A nanobody against a Bacteroidales tetratricopeptide repeat protein

Our target was a tetratricopeptide repeat protein from Bacteroidales, possibly just one domain of it: MEARYNNIRTLISEEKLEQAIKEIDEIIAQDANQDIAYYLKGNVFRKQQDWQNAINNYSLAIEINPSSPAKDARDMCIEILNFYNTDMYNH

Our starting binder was this nanobody: QVQLQESGGGLVQAGGSLRLSCKASGIILRLAVTTWYRQAPGKERELVALIFDNGQILTVDSVKGRFTISRDNVQNTVYLEMNNLKPEDTAVYYCNAFSDLLPGSYWGQGTQVTVSS

Structure prediction before any mutation:
Amino acid sequence: MEARYNNIRTLISEEKLEQAIKEIDEIIAQDANQDIAYYLKGNVFRKQQDWQNAINNYSLAIEINPSSPAKDARDMCIEILNFYNTDMYNH
Amino acid sequence: QVQLQESGGGLVQAGGSLRLSCKASGIILRLAVTTWYRQAPGKERELVALIFDNGQILTVDSVKGRFTISRDNVQNTVYLEMNNLKPEDTAVYYCNAFSDLLPGSYWGQGTQVTVSS
């Protein structure tokens, strides 16, 4: 499992995101309680600058494991989303 | 192991300048999102500026035009250039690095910036 996660981390870093999502979704289909899979899915969406989907997947990771590294990542994405969404509220 | 070391803090008068450095080992900052946070006494830690792995920069409105984040990929170091410093900038400044290649994010120990009026 650790080697599989390390391969997915490499795919994300190399921006092979469709391949990474496919591998992540296969893991989730086999075990929906793998917090690391949702963290990595959040990392894919962060890489795509899809802040809302990144936050949603980080939140799933935190729900399963409150000690997940997704907490810091989610806080960062929330700040970024708030920065970009200021125009929507204050237009 | 991953280590982040902040430096460049100190005591400076209002209107002055400082350059903070975050030097990393065990993590490649070119492939990381690196963020400067600050925490003033009695306040919560707040994001100040970040540089994405693709080089895009975000700087919060309260320091925009005064603070500049940059990255030196050869030295594996991220900087925060702080100009026109104000007493409200007084805080401990922390760097954080997040890399897709590692299981989590990592924090430095912080560097004190004190701006006297």

The site was mostly helical. It included the target's basic Arg46 and Lys47, its acidic Asp72 and Glu79, and hydrophobic Trp51, Met76, Ile80 and Phe83. Residues are numbered sequentially along each chain, not by an antibody scheme.

All the structures and binding outcomes here were computed, and none was measured. Every replacement was made in the nanobody, and each mutant was compared with the baseline, the best design up to that point.

We begin with P103F, in CDR3, where proline grazed the target's Arg9, Tyr39 and Pro69. After this replacement, the binder was predicted to bind more loosely. Phenylalanine packed against target Ile36, Tyr39 and Pro69, and the neighbouring Gly104 backbone hydrogen-bonded to Tyr39. Those gains left the decline unexplained, though proline's rigidity may have helped shape the loop.

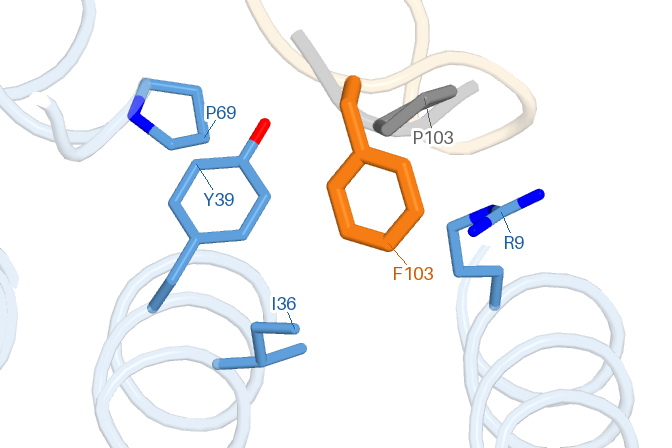
P103F near target Arg9, Ile36, Tyr39 and Pro69, with the old side chain gray, the new one orange and target residues blue. In every panel, a dashed line is a polar contact in that particular model; the description keeps to bonds found in a majority of the models.

In D53R+L101N, the original CDR2 aspartate had formed salt bridges with target Arg46 and Lys47, and the CDR3 leucine had rested on Ser13. The pair was predicted to be highly detrimental to binding. No reliable pose emerged. Arginine facing positive charges was a plausible cause, but the two effects could not be separated.

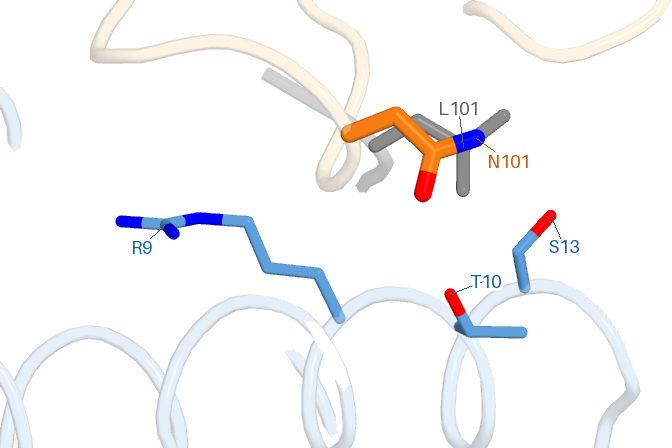
L101N laid onto the earlier design's pose, near target Arg9, Thr10 and Ser13.

Next came F52W, at a CDR2 phenylalanine nestled against target Trp51 and Ile80. Predicted binding worsened. Tryptophan kept the same partners, and the binder's Trp107 gained packing against target Asp72, so the contacts offered no clear reason. Perhaps the larger ring fitted less comfortably.

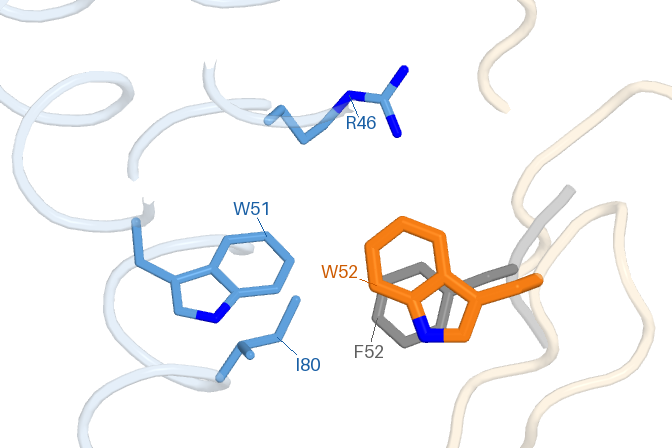
F52W with target Arg46, Trp51 and Ile80.

D53E lengthened the acid that paired with target Arg46 and Lys47. Against the baseline, this mutant ranked higher for predicted binding and was carried forward. Glutamate kept the same salt bridges, and its extra methylene may have let it reach them with better geometry.

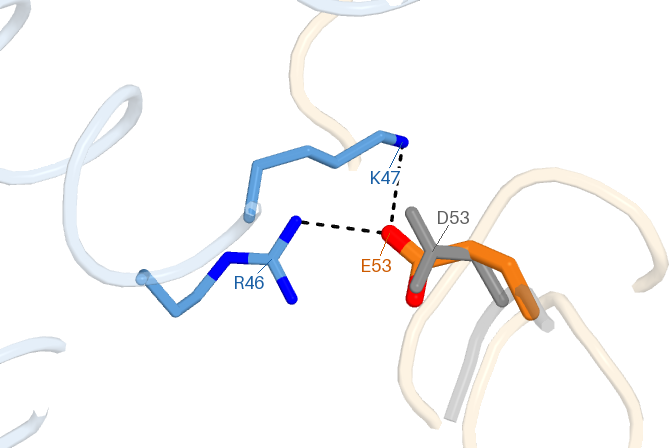
D53E with target Arg46 and Lys47.

L58D+L102Y replaced a CDR2 leucine lying on target Ile80 and Phe83, and a CDR3 leucine that skimmed Arg9 and Tyr39. In silico, affinity fell sharply. Asp58 touched Phe83 and hydrogen-bonded to Tyr84, but lost Ile80 and sat near the target's like-charged Asp87. Tyr102 only brushed Tyr39, while the binder's Phe52 left Ile80 and its Asp100 left Ser13. An acid probably suited this hydrophobic patch poorly, although either replacement could have contributed.

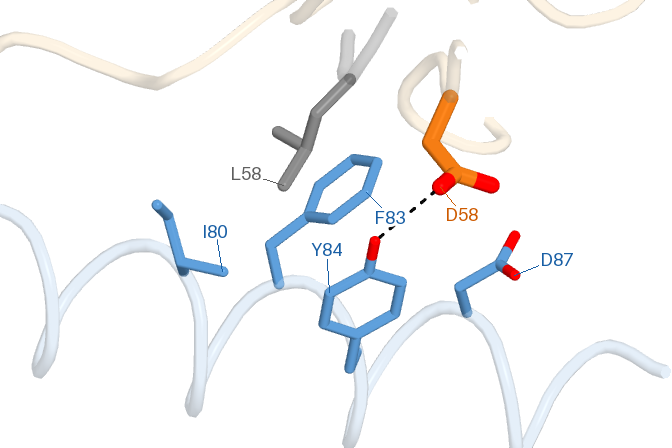
L58D with target Ile80, Phe83, Tyr84 and Asp87.

With D100A, we come to a CDR3 aspartate that packed against target Ile12 and Ser13 and paired with Arg46 and Lys47. The computed outcome was a decline in binding. Alanine kept the packing but lost the salt bridges, which suggested that the charge mattered. New contact between binder Ser105 and target Asp72 did not compensate.

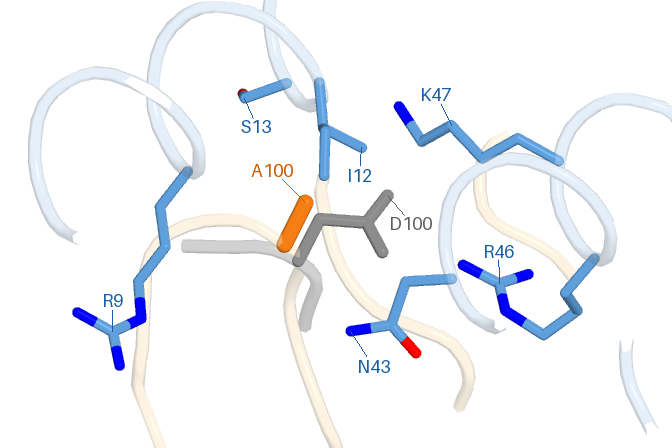
D100A with target Arg9, Ile12, Ser13, Asn43, Arg46 and Lys47.

E53L+P103V changed the glutamate bridging target Arg46 and Lys47, and the proline whose backbone, in this baseline, hydrogen-bonded to Tyr39. Afterwards, the binder was expected to bind far more loosely. It could not be placed with confidence. Losing the charge, the loop's stiffness or both might have been responsible.

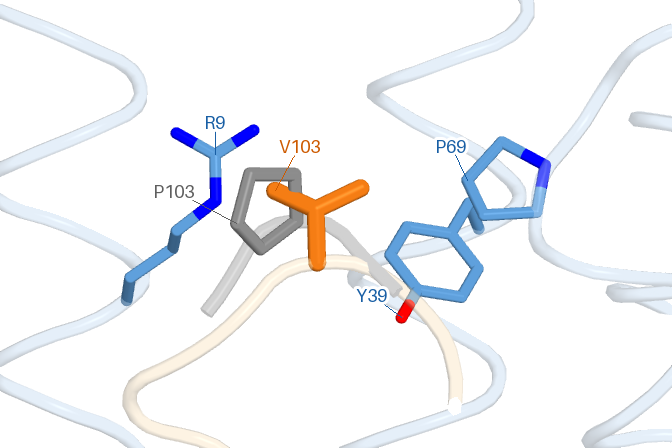
P103V with target Arg9, Tyr39 and Pro69.

T35S trimmed a CDR1 threonine that only just reached target Met76. It was likely neutral for predicted binding, and the baseline stayed. Serine made no lasting contact, so the missing methyl group had apparently contributed little.

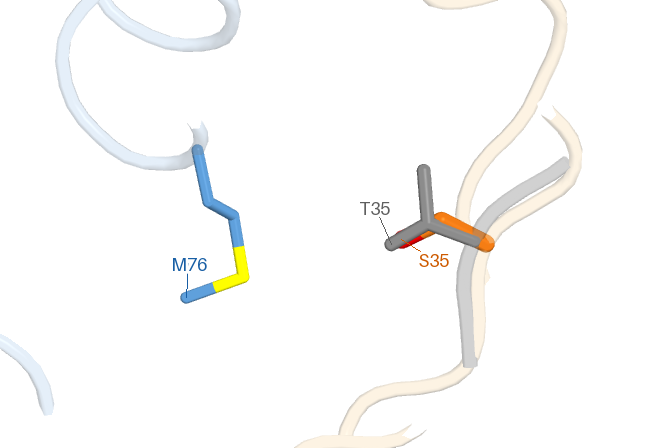
T35S with target Met76.

P103Y returned to the proline with the backbone hydrogen bond to target Tyr39. Modelled binding worsened. Tyrosine hydrogen-bonded to target Arg9 and packed against it, Ile36, Tyr39 and Pro69, while the binder's Gly104 backbone bonded to Tyr39. As with phenylalanine, extra contact seemingly failed to make up for losing proline.

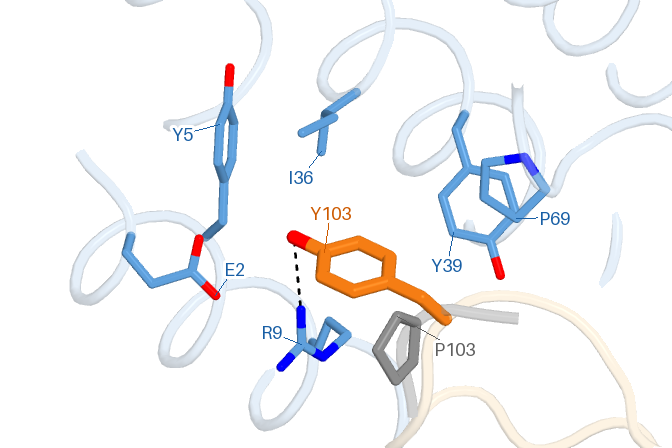
P103Y with target Glu2, Tyr5, Arg9, Ile36, Tyr39 and Pro69.

D100I+G104I replaced the aspartate that met target Ile12, Ser13, Arg46 and Lys47, and a CDR3 glycine lightly touching Tyr39 and Pro69. This mutant ranked far below the baseline for predicted binding. Ile100 packed against Ile12, Ser13 and Asn43 but could form no salt bridges, and Ile104 only grazed Pro69. The binder's Val60 reached target Phe83, but Glu53 lost Lys47 and Trp107 lost its hydrogen bond to Asp72. The missing acid probably explained part of the drop, given the alanine result.

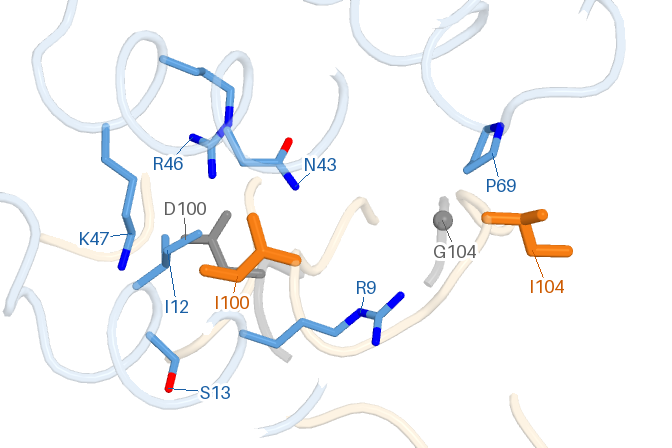
D100I+G104I with target Arg9, Ile12, Ser13, Asn43, Arg46, Lys47 and Pro69.

V33D+G104F replaced a CDR1 valine resting on target Met76, and that same glycine near Tyr39 and Pro69. In silico, affinity rose, and both replacements entered the baseline. Asp33 formed a salt bridge with target Arg46, and Phe104 packed against Pro69. Meanwhile the binder's Glu53 gave up Arg46, Phe52 left Ile80 and Phe98 left Tyr39. The acids appeared to share out the basic residues differently, but neither replacement could be credited alone.

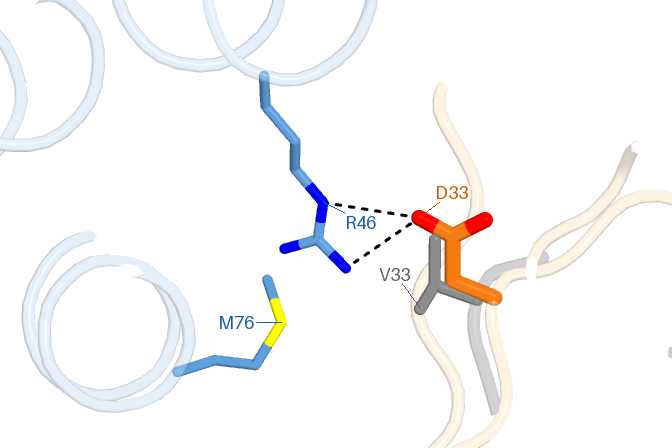
V33D with target Arg46 and Met76.

L102V shortened a leucine that now merely brushed target Arg9. The predicted outcome was a steep decline in binding. Valine brushed Arg9 too, so the contacts did not explain it. Branching close to the backbone may have disturbed the shape of CDR3.

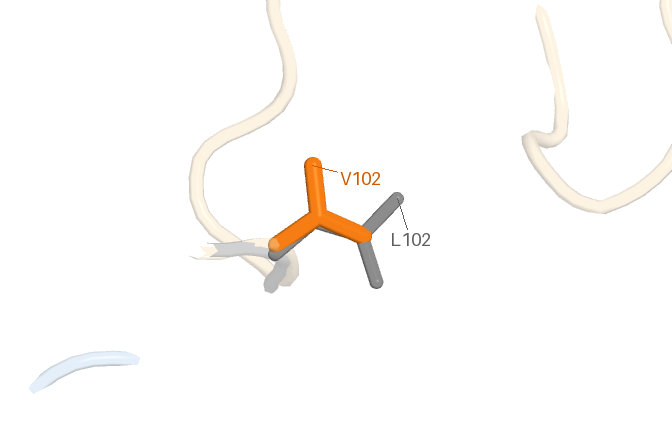
L102V, with no target residue close enough to be drawn.

F104R exchanged the ring lying against target Pro69 for a long, charged side chain. After this replacement, the binder was predicted to bind tighter, and it became the baseline. Arg104 also packed against Pro69, with no salt bridge to explain the gain. Its hydrocarbon stem may have preserved the contact while its tip favored water.

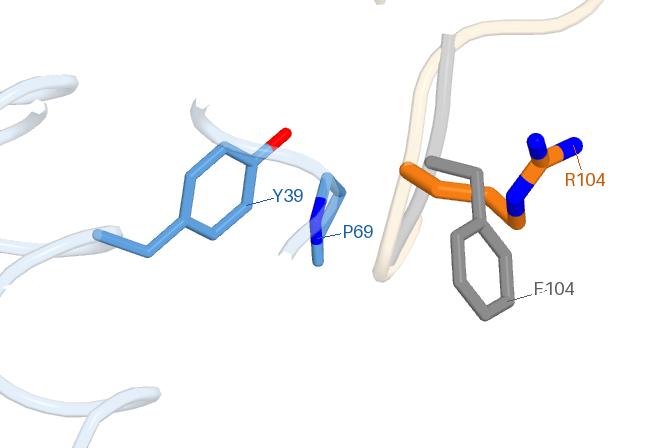
F104R with target Tyr39 and Pro69.

L101F+S105R altered the leucine on target Ser13 and a CDR3 serine then lightly touching Tyr39 and Asp72. The pair was computed to be strongly detrimental to binding. Yet Phe101 packed against Arg9 and Ser13, and Arg105 hydrogen-bonded to Asp72, packed against it and Met76, and paired with Glu79. Binder Asp100 regained target Arg46, but Arg104 lost its packing against Pro69, as did Trp107 against Asp72. The added bulk may have displaced the loop.

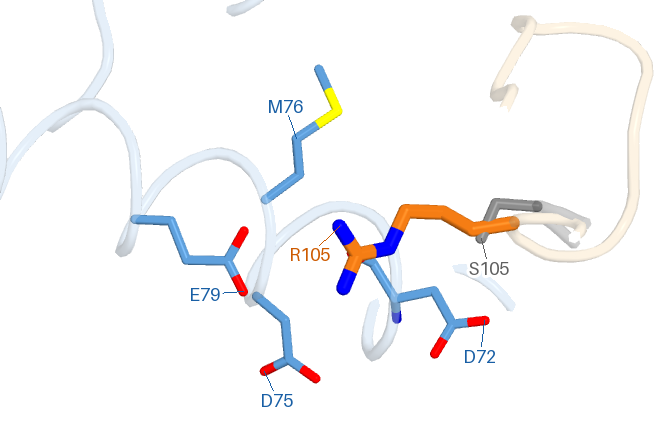
S105R, with the old binder laid onto the new pose, near target Asp72, Asp75, Met76 and Glu79.

Then came P103R, with the proline again just grazing target Arg9, Tyr39 and Pro69. Predicted binding worsened greatly. No dependable pose was found. Beyond removing proline's constraint, the replacement may have brought a positive charge too near Arg9.

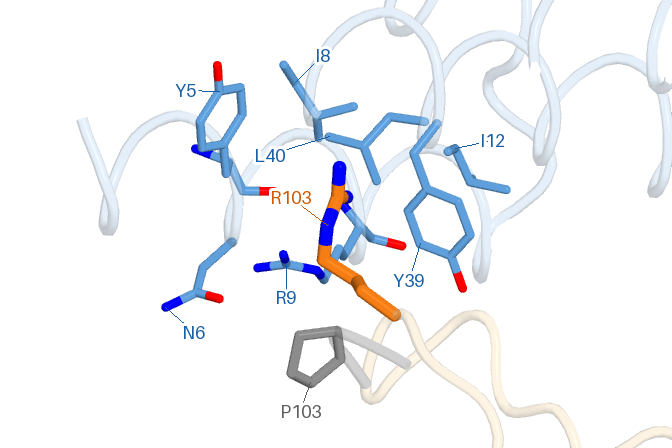
P103R laid onto the earlier design's pose, near target Tyr5, Asn6, Ile8, Arg9, Ile12, Tyr39 and Leu40.

T59H changed a CDR2 threonine in faint contact with target Phe83. The mutant ranked about level with the baseline for predicted binding and was not kept. Histidine's contact was equally faint, consistent with a position at the interface's edge.

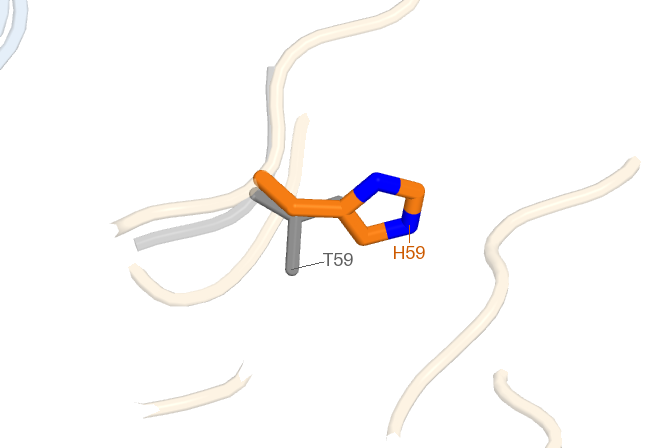
T59H, with no target residue close enough to be drawn.

P103I put a branched side chain in place of the proline beside target Arg9, Tyr39 and Pro69. In silico, affinity dropped steeply. Isoleucine made the same light contacts, which again pointed to loop shape as the likely cause.

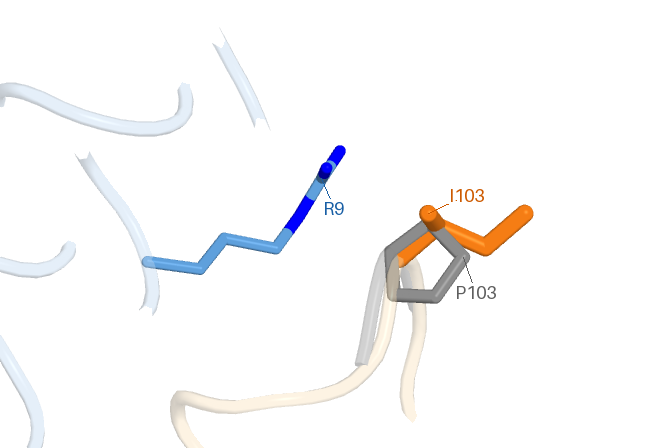
P103I with target Arg9.

L58I rearranged the branching of the leucine on target Ile80 and Phe83. The predicted outcome was essentially no change in binding, and leucine stayed. Isoleucine covered the same residues, suggesting that either hydrophobic shape would serve.

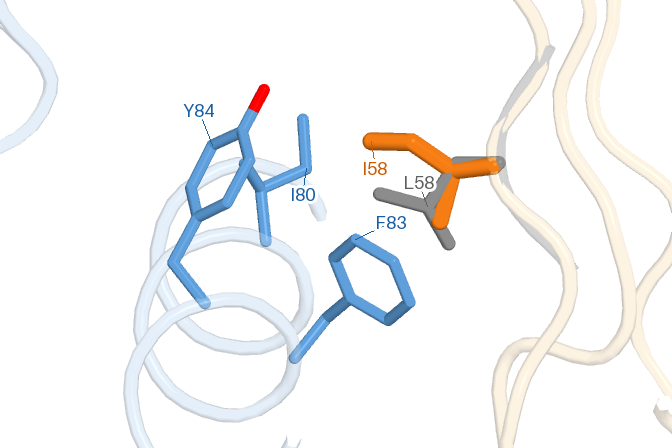
L58I with target Ile80, Phe83 and Tyr84.

The best design carried V33D+D53E+G104R, the arginine having arrived by way of phenylalanine. It was predicted to bind far better than the starting nanobody, with a confidently modelled interface. Its sequence was: QVQLQESGGGLVQAGGSLRLSCKASGIILRLADTTWYRQAPGKERELVALIFENGQILTVDSVKGRFTISRDNVQNTVYLEMNNLKPEDTAVYYCNAFSDLLPRSYWGQGTQVTVSS

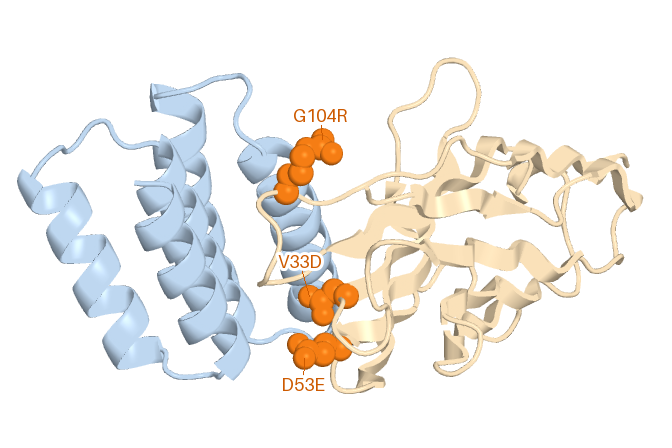
The final complex, with the target pale blue, the binder pale orange and side chains that differ from the start as orange spheres.

So what did this target want? The predictions favored acids facing its basic pair, with binder Asp33 meeting Arg46, and Glu53 and Asp100 meeting Lys47. They favored hydrophobic packing alongside: binder Phe52 on target Trp51, Leu50 on Ile80, and leucine or isoleucine at 58 on Ile80 and Phe83. At binder position 104, beside target Pro69, arginine did better than phenylalanine.

The final model also placed binder Phe98 against target Asn43 and Arg46, Leu101 against Ser13, Leu47 against Glu79, Gln56 against Gln49, and Arg45 and Trp107 against Asp72, though none of these was tested alone. Binder positions 35 and 59 tolerated the replacements tried.

The predictions argued against removing the acids, enlarging Phe52 or putting an acid at 58, though the evidence at 58, and for losing the acid at 53, came from double mutants. They also favored keeping Leu102 and Pro103. Those residues made little contact with the target, yet every mutant that changed either was predicted to bind worse, even when it added contacts.